User: The target is a putative lipoprotein from Bacteriovoracales, and the sequence may be one domain of it.
Target sequence: MKTLFFIPFILLLSLSCSKEEPRYTPLELYDVAIKCDKSIEQLRLNDLNRPLCKNYPEGCVQEYVFRYKIRLVEMAVIMYQTPELAKKAAKELNQYYVRNWVFDEIKGEPVLEDYVTKCFGAVNPQ
Starting binder, a minibinder of 66 residues: NLEEAISFIKTLIHMILQEIDQRELHAAANPGDPEVTEEIQRELADYEEQLEQLEEMLAEVEEAMQ

The two are predicted to dock like this:
Amino acid sequence: MKTLFFIPFILLLSLSCSKEEPRYTPLELYDVAIKCDKSIEQLRLNDLNRPLCKNYPEGCVQEYVFRYKIRLVEMAVIMYQTPELAKKAAKELNQYYVRNWVFDEIKGEPVLEDYVTKCFGAVNPQ
Amino acid sequence: NLEEAISFIKTLIHMILQEIDQRELHAAANPGDPEVTEEIQRELADYEEQLEQLEEMLAEVEEAMQ
Repeated sequence: MKTLFFIPFILLLSLSCSKEEPRYTPLELYDVAIKCDKSIEQLRLNDLNRPLCKNYPEGCVQEYVFRYKIRLVEMAVIMYQTPELAKKAAKELNQYYVRNWVFDEIKGEPVLEDYVTKCFGAVNPQ
Repeated sequence: NLEEAISFIKTLIHMILQEIDQRELHAAANPGDPEVTEEIQRELADYEEQLEQLEEMLAEVEEAMQ
């Protein structure tokens, strides 16, 4: 009888002791984006507009790069292998990050800076 | 309701656009393999049809909201 109560408690403690920051899957990120502002558009990628990991700091995941548009302004949305690498990349780029994602082409665009900050809690780690 | 339908359709469009790009990247990684290229072209044709249908549905739902 008493062993049932220890299993859930141990699982909760394990989660509390984790040093790993939370992550977003591509779908989770998009879900946050559209629930915050339904006017968000995901643009179709082509060879001219696709973010290329060779142009980004280490940790970029080429399979999960996107371009979002809010009103008239576009941004690049880049998945990183880890939140630590995303933070490092955002610092090198002077751009924004949240969890394992980097938002590029944001700095200097108030509409985009406000959006990622309000909707995702994204920060520029500079 | 119509707002939820828009969000759902846009989510499906997001997933299709991701599949299209991943297939295009796969083909680019295998430029000399005609079997990969032919299979990807068939898959892209199917995804393009699905995308067109979803965009038509989205346009209808957005019109109904006016």
Every structure and every outcome discussed here is computed; none has been measured. The first mutant is L17R/L25T, with both mutations in the binder's helix 1. How does it compare with the parent?

Model: In the parent, binder L17 rests against the target's Q42 and R44, and L25 lies against R50 and Q62. The mutant ranks far worse, so the parent stays. The model finds no placement it trusts for either new side chain, so there are no new contacts to read. A likely reason is charge: R17 would sit close to the target's own R44, and like charges repel. T25 is also smaller and more polar than leucine, and the two effects can't be separated.

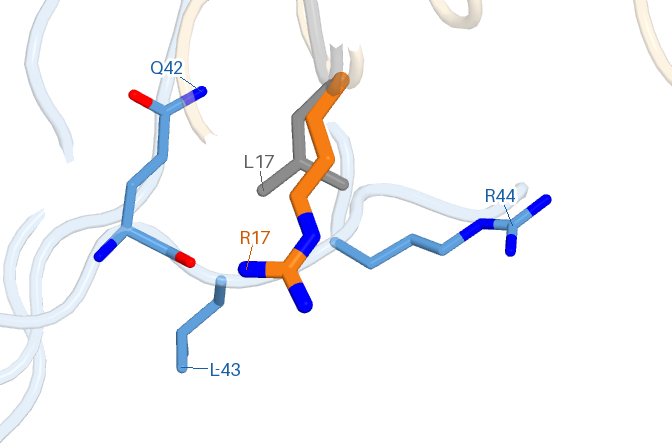
Close-up of L17R laid onto the earlier design's pose, near target Q42, L43 and R44, with the old side chain gray, the new one orange and the target's residues blue. Throughout, dashed lines are the polar contacts of just the one model drawn; a bond that most other predictions lack is treated as absent in the text.

User: What about E48M/L51E, over on helix 2?

Model: E48 forms a salt bridge with the target's R44, while L51 only grazes that same arginine. So this mutant removes a negative charge at one position and adds one nearby. It ranks worse than the parent and is dropped. No reliable pose comes out, so whether E51 reaches R44 is unknown. The inference is that a charge at 51 doesn't make up for the one lost at 48, where methionine can't form a salt bridge.

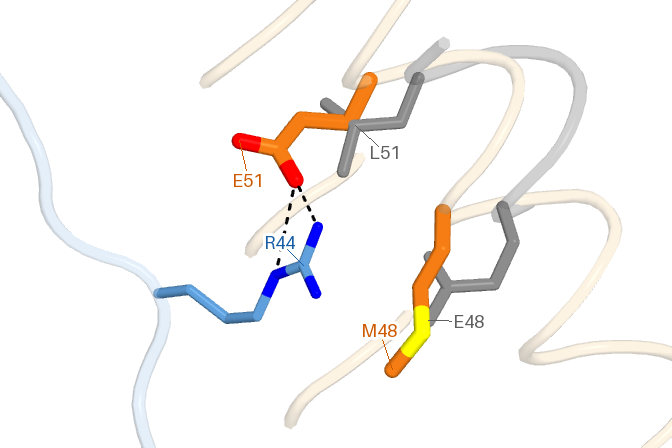
Close-up of E48M and L51E near target R44.

User: Next is D21P/E48Y, one mutation on each helix.

Model: D21 lies against the target's L45 and pairs its negative charge with R50. E48 again holds R44. Predicted affinity falls sharply, and the parent is kept. The mutant has no dependable placement on the target. Both mutations remove an acid that faces an arginine, and proline is also a poor fit for the middle of a helix, so D21P may harm the binder's fold as well as its contacts. The pairing leaves the shares unknown.

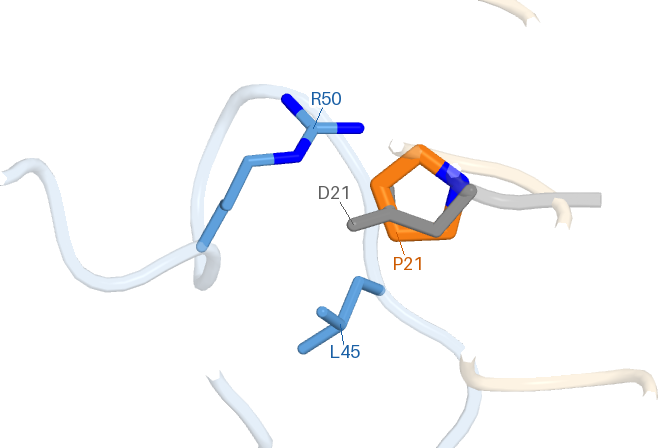
Close-up of D21P laid onto the earlier design's pose, near target L45 and R50.

User: Now H14I/E24D. One swaps an aromatic ring for an aliphatic chain, and the other keeps the charge but shortens the side chain.

Model: H14 sits in the middle of helix 1, against the target's Y30, Q42 and F66, with a hydrogen bond to Q42. E24, further along the helix, forms salt bridges with R44 and R50. The mutant ranks worse, and the parent holds. Its pose isn't reliable enough to show what I14 or D24 touches. Isoleucine can't hydrogen-bond to Q42 through its side chain, and the shorter aspartate may not reach both arginines; either could contribute.

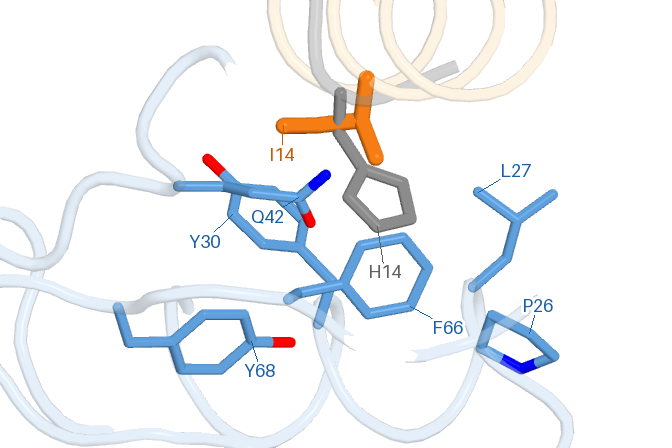
Close-up of H14I near target P26, L27, Y30, Q42, F66 and Y68.

User: L17V/D21E looks gentler: still hydrophobic at 17, still acidic at 21.

Model: The old contacts are the ones already described: L17 on Q42 and R44, D21 on L45 with its salt bridge to R50. Even so, the mutant ranks far worse and is not carried forward. The model gives no trustworthy pose, so the contacts don't explain the size of the drop. Valine is smaller than leucine and glutamate longer than aspartate, so one cautious reading is that size matters here as well as chemical type.

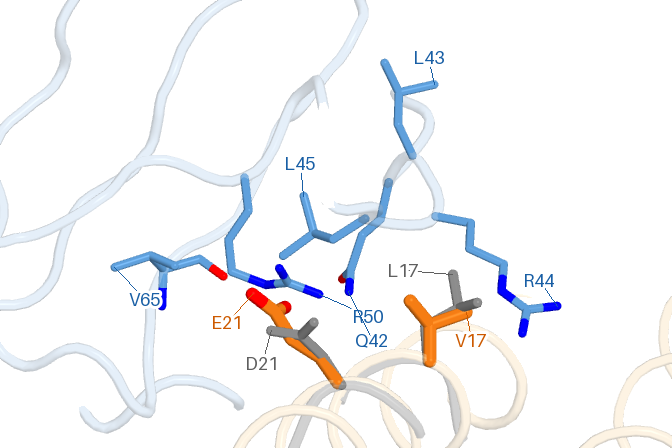
Close-up of L17V and D21E laid onto the earlier design's pose, near target Q42, L43, R44, L45 and R50.

User: Then a single mutation, S7V, near the start of helix 1.

Model: S7 makes only marginal contact with the target's I34 and K38. The mutant ranks better and becomes the new parent. V7 now sits firmly against both residues. The probable reason is that a small polar side chain has given way to a larger hydrophobic one, which suits I34 and the carbon chain of K38. As the only change, S7V accounts for the gain by itself.

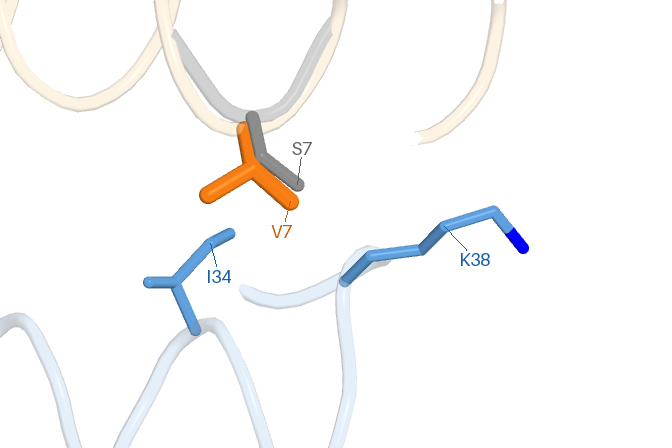
Close-up of S7V near target I34 and K38.

User: With V7 in place, how does L17N/M65D do?

Model: L17 still covers Q42 and R44. M65, near the end of helix 2, has no lasting contact with the target. Predicted affinity drops a long way, and the parent with V7 remains. No pose can be trusted for the mutant. Since M65 wasn't touching the target, the loss of leucine's hydrophobic surface at 17 is the likelier cause, though the pairing doesn't prove it.

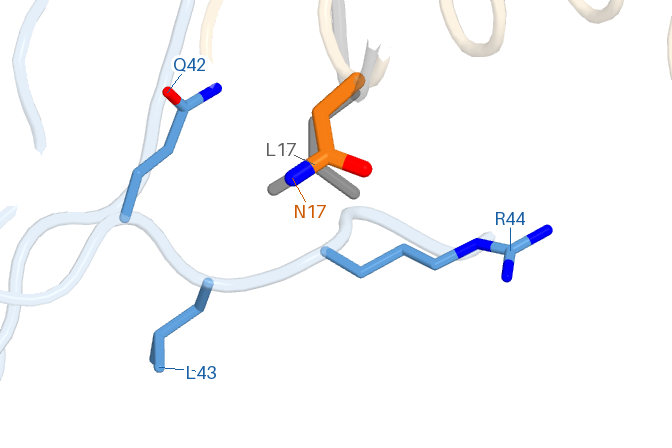
Close-up of L17N near target Q42, L43 and R44.

User: The next mutant, H14F/Q18M, changes two neighbouring positions on the same face of helix 1.

Model: H14 touches Y30, Q42 and F66 and hydrogen-bonds to Q42; Q18 lies against Y64 and F66. The mutant ranks better, so both mutations are carried forward. F14 keeps the three old neighbours and adds P26 and L27, while M18 keeps its two and adds P26. Nearby, binder M15 gains contact with L27, although E24 loses its salt bridge with R50. The likely reason is that two more hydrophobic side chains suit this greasy, aromatic patch, enough to outweigh the lost polar contacts. How much each contributes is unknown.

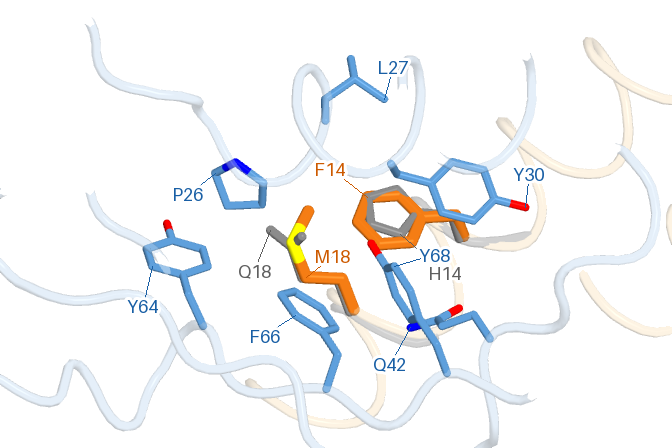
Close-up of H14F and Q18M near target P26, L27, Y30, Q42, Y64, F66 and Y68.

User: Could position 7 use something bigger still? The mutation is V7L.

Model: In the current parent, V7 rests on the target's I34. The larger leucine leaves the ranking essentially unchanged, and V7 stays. L7 touches both I34 and K38, but the backbone hydrogen bond from binder K10 to Y30 disappears. The gain and the loss may roughly cancel.

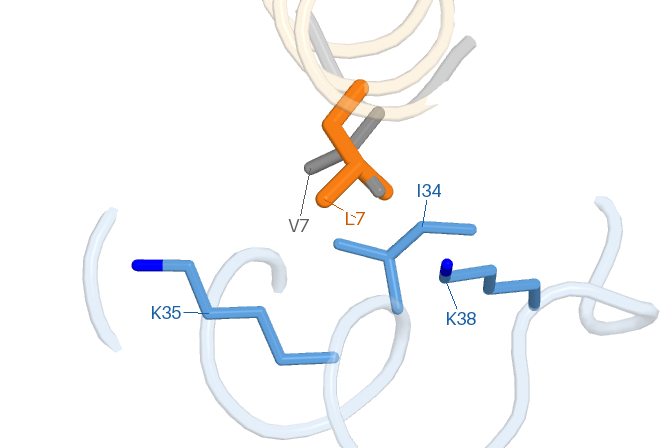
Close-up of V7L near target I34, K35 and K38.

User: And E62R, which reverses a charge on helix 2?

Model: E62 has no steady contact with the target. The mutant ranks level with the parent, which is kept. R62 doesn't make a lasting contact either, so the likely explanation is simply that this position lies outside the interface.

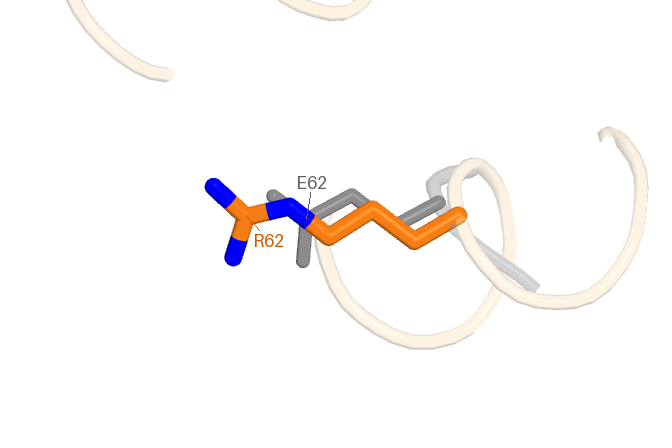
Close-up of E62R, with no target residue near enough to be drawn.

User: F14L/D21S returns to two positions that do touch the target.

Model: F14 reaches P26, L27, Y30, Q42 and F66, and D21 has L45 and its salt bridge with R50. The mutant ranks far worse, and the parent stands. L14 keeps L27, Y30 and Q42 but loses P26 and F66. S21 merely skims L45 and R50. Elsewhere, E24 trades its salt bridge with R44 for one with R50, K10 loses its backbone bond to Y30, and M15 lets go of L27. Leucine lacks phenylalanine's aromatic ring and serine lacks aspartate's charge, so both probably matter, in unknown proportion.

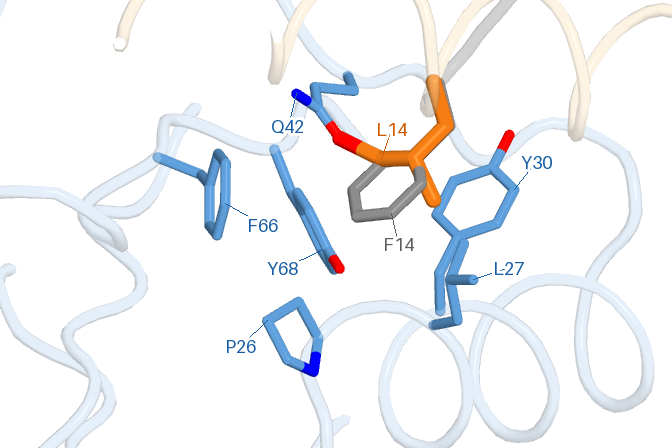
Close-up of F14L near target P26, L27, Y30, Q42, F66 and Y68.

User: What of I6L/H26R, towards the two ends of helix 1?

Model: Neither I6 nor H26 has a steady contact with the target. The mutant ranks better, and both mutations join the parent. L6 now rests against the target's K38, while R26 still touches nothing consistently. The new contact at 6 may help, but isoleucine and leucine are similarly hydrophobic and the two mutations came together, so the contacts explain this gain only in part.

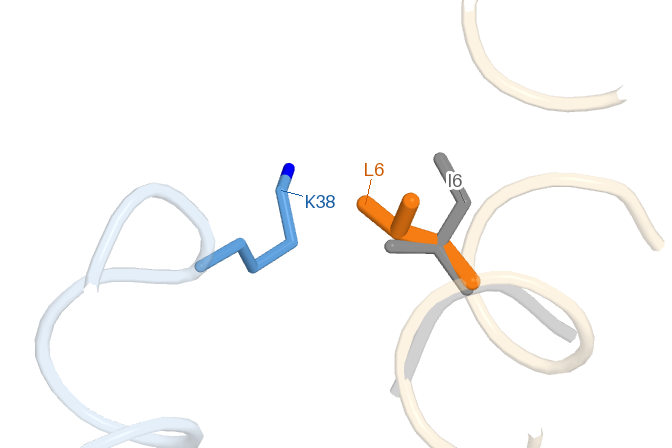
Close-up of I6L near target K38.

User: N1S/Q22K pairs the first residue with one well along helix 1.

Model: N1 has no lasting contact. Q22 uses its side chain to hydrogen-bond to the backbone of the target's E63. The ranking barely moves, and the parent is retained. K22 gives up E63 but leans on Y64 and hydrogen-bonds to it, while S1 stays clear of the target. One polar contact has apparently replaced another at little cost.

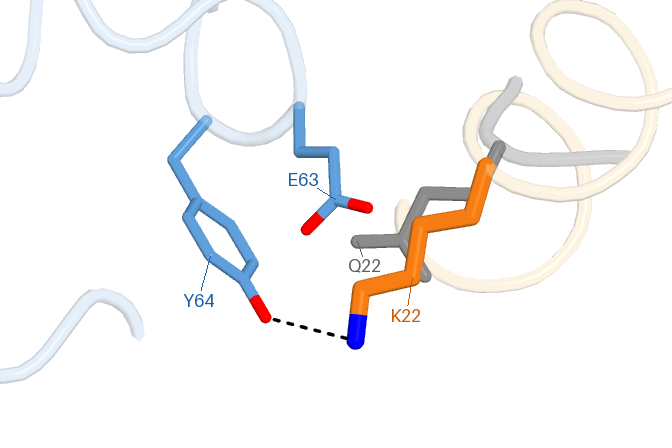
Close-up of Q22K near target E63 and Y64.

User: Now K10L/E48S, a hydrophobic swap on helix 1 and the loss of an acid on helix 2.

Model: K10 is busy: its backbone hydrogen-bonds to Y30, its side chain bonds to the backbone of K38 and I40, and it lies against I34. E48 pairs with R44. The mutant ranks worse and is set aside. L10 keeps only I34, and S48 has no steady contact. L6 also loses K38, and E24 loses its salt bridge with R44. The likely cause is that leucine and serine can't replace the polar and charged contacts, but the mutant doesn't show which loss weighs more.

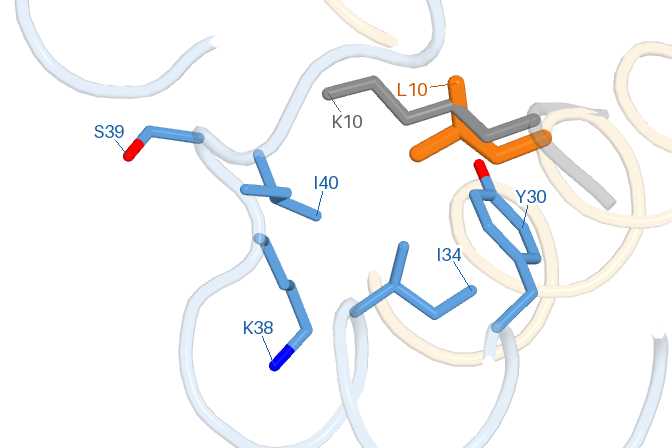
Close-up of K10L near target Y30, I34, K38, S39 and I40.

User: E3L/K10E changes position 10 again, this time to an acid, along with an acid near the start of the helix.

Model: E3 forms a salt bridge with the target's K38, and K10 has the same set of contacts as before. Predicted affinity falls, so the parent stays. L3 still lies against K38 but without the charge pairing, and E10 keeps I34 while all of K10's hydrogen bonds are gone. Lost polar contacts are again the probable reason, shared between the two mutations in a way that can't be resolved.

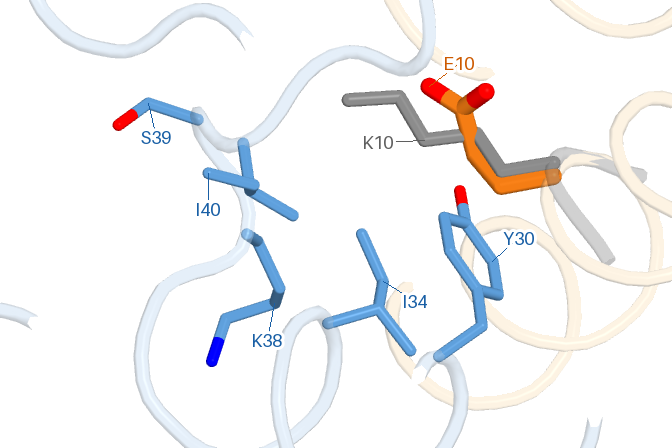
Close-up of K10E near target Y30, I34, K38, S39 and I40.

User: And E4D, right beside E3?

Model: E4 has no steady contact with the target. The mutant ranks about the same as the parent and isn't adopted. D4 makes no lasting contact either, though L6 loses its touch on K38. The charge is unchanged and the site faces away from any steady partner, which probably explains the small effect.

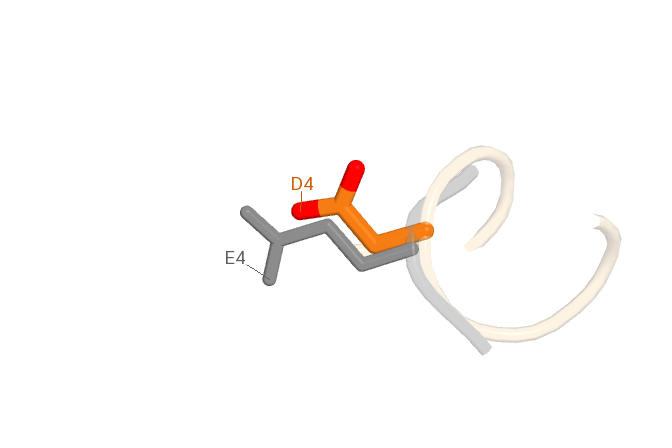
Close-up of E4D, with no target residue near enough to be drawn.

User: Which design comes out on top overall?

Model: The parent that went into that last comparison. It is the starting binder plus I6L, S7V, H14F, Q18M and H26R, and it ranks far better than the start, with a confidently predicted interface.
Best design: NLEEALVFIKTLIFMILMEIDQRELRAAANPGDPEVTEEIQRELADYEEQLEQLEEMLAEVEEAMQ

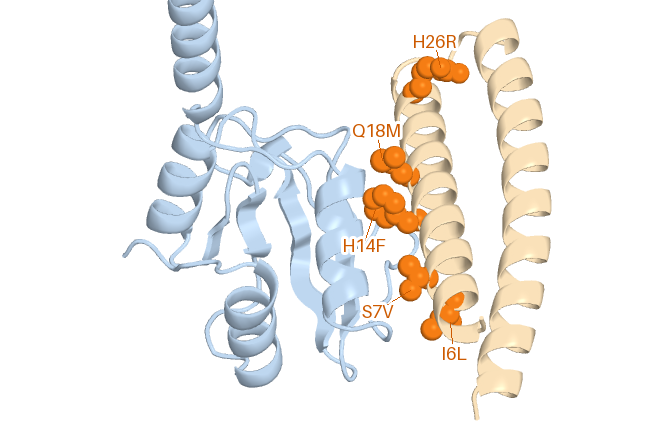
The whole complex, with the target pale blue, the binder pale orange, and the side chains that differ from the start shown as orange spheres.

User: So what does this target want from a binder?

Model: The predictions favor a helix with a hydrophobic stripe flanked by well-placed charges. At 14, beside P26, L27, Y30, Q42 and F66, they favor phenylalanine; isoleucine in place of the original histidine, and leucine in place of phenylalanine, both appeared in mutants that lost ground. Methionine at 18 suits Y64 and F66, though it arrived together with F14. Position 7 wants a hydrophobic side chain against I34 and K38, and valine and leucine do about equally well.

Leucine at 17 looks hard to replace: arginine, valine and asparagine all came with large drops, though always alongside another mutation. D21, facing L45 and R50, follows the same pattern with proline, glutamate and serine.

Around the target's R44, acids at 24 and 48 are the safer choice. Every mutant that removed E48 ranked worse, as did the one that shortened E24, but none tested either alone. Near K38, the predictions favor keeping E3's negative charge and K10's hydrogen bonds, with the same caveat about paired mutations.

Position 22 tolerates glutamine or lysine, and positions 4 and 62, which lack steady contacts, accept at least the one change tried at each. What to avoid, then, is a polar side chain in the hydrophobic stripe, a positive charge facing R44, or the loss of an acid that pairs with an arginine.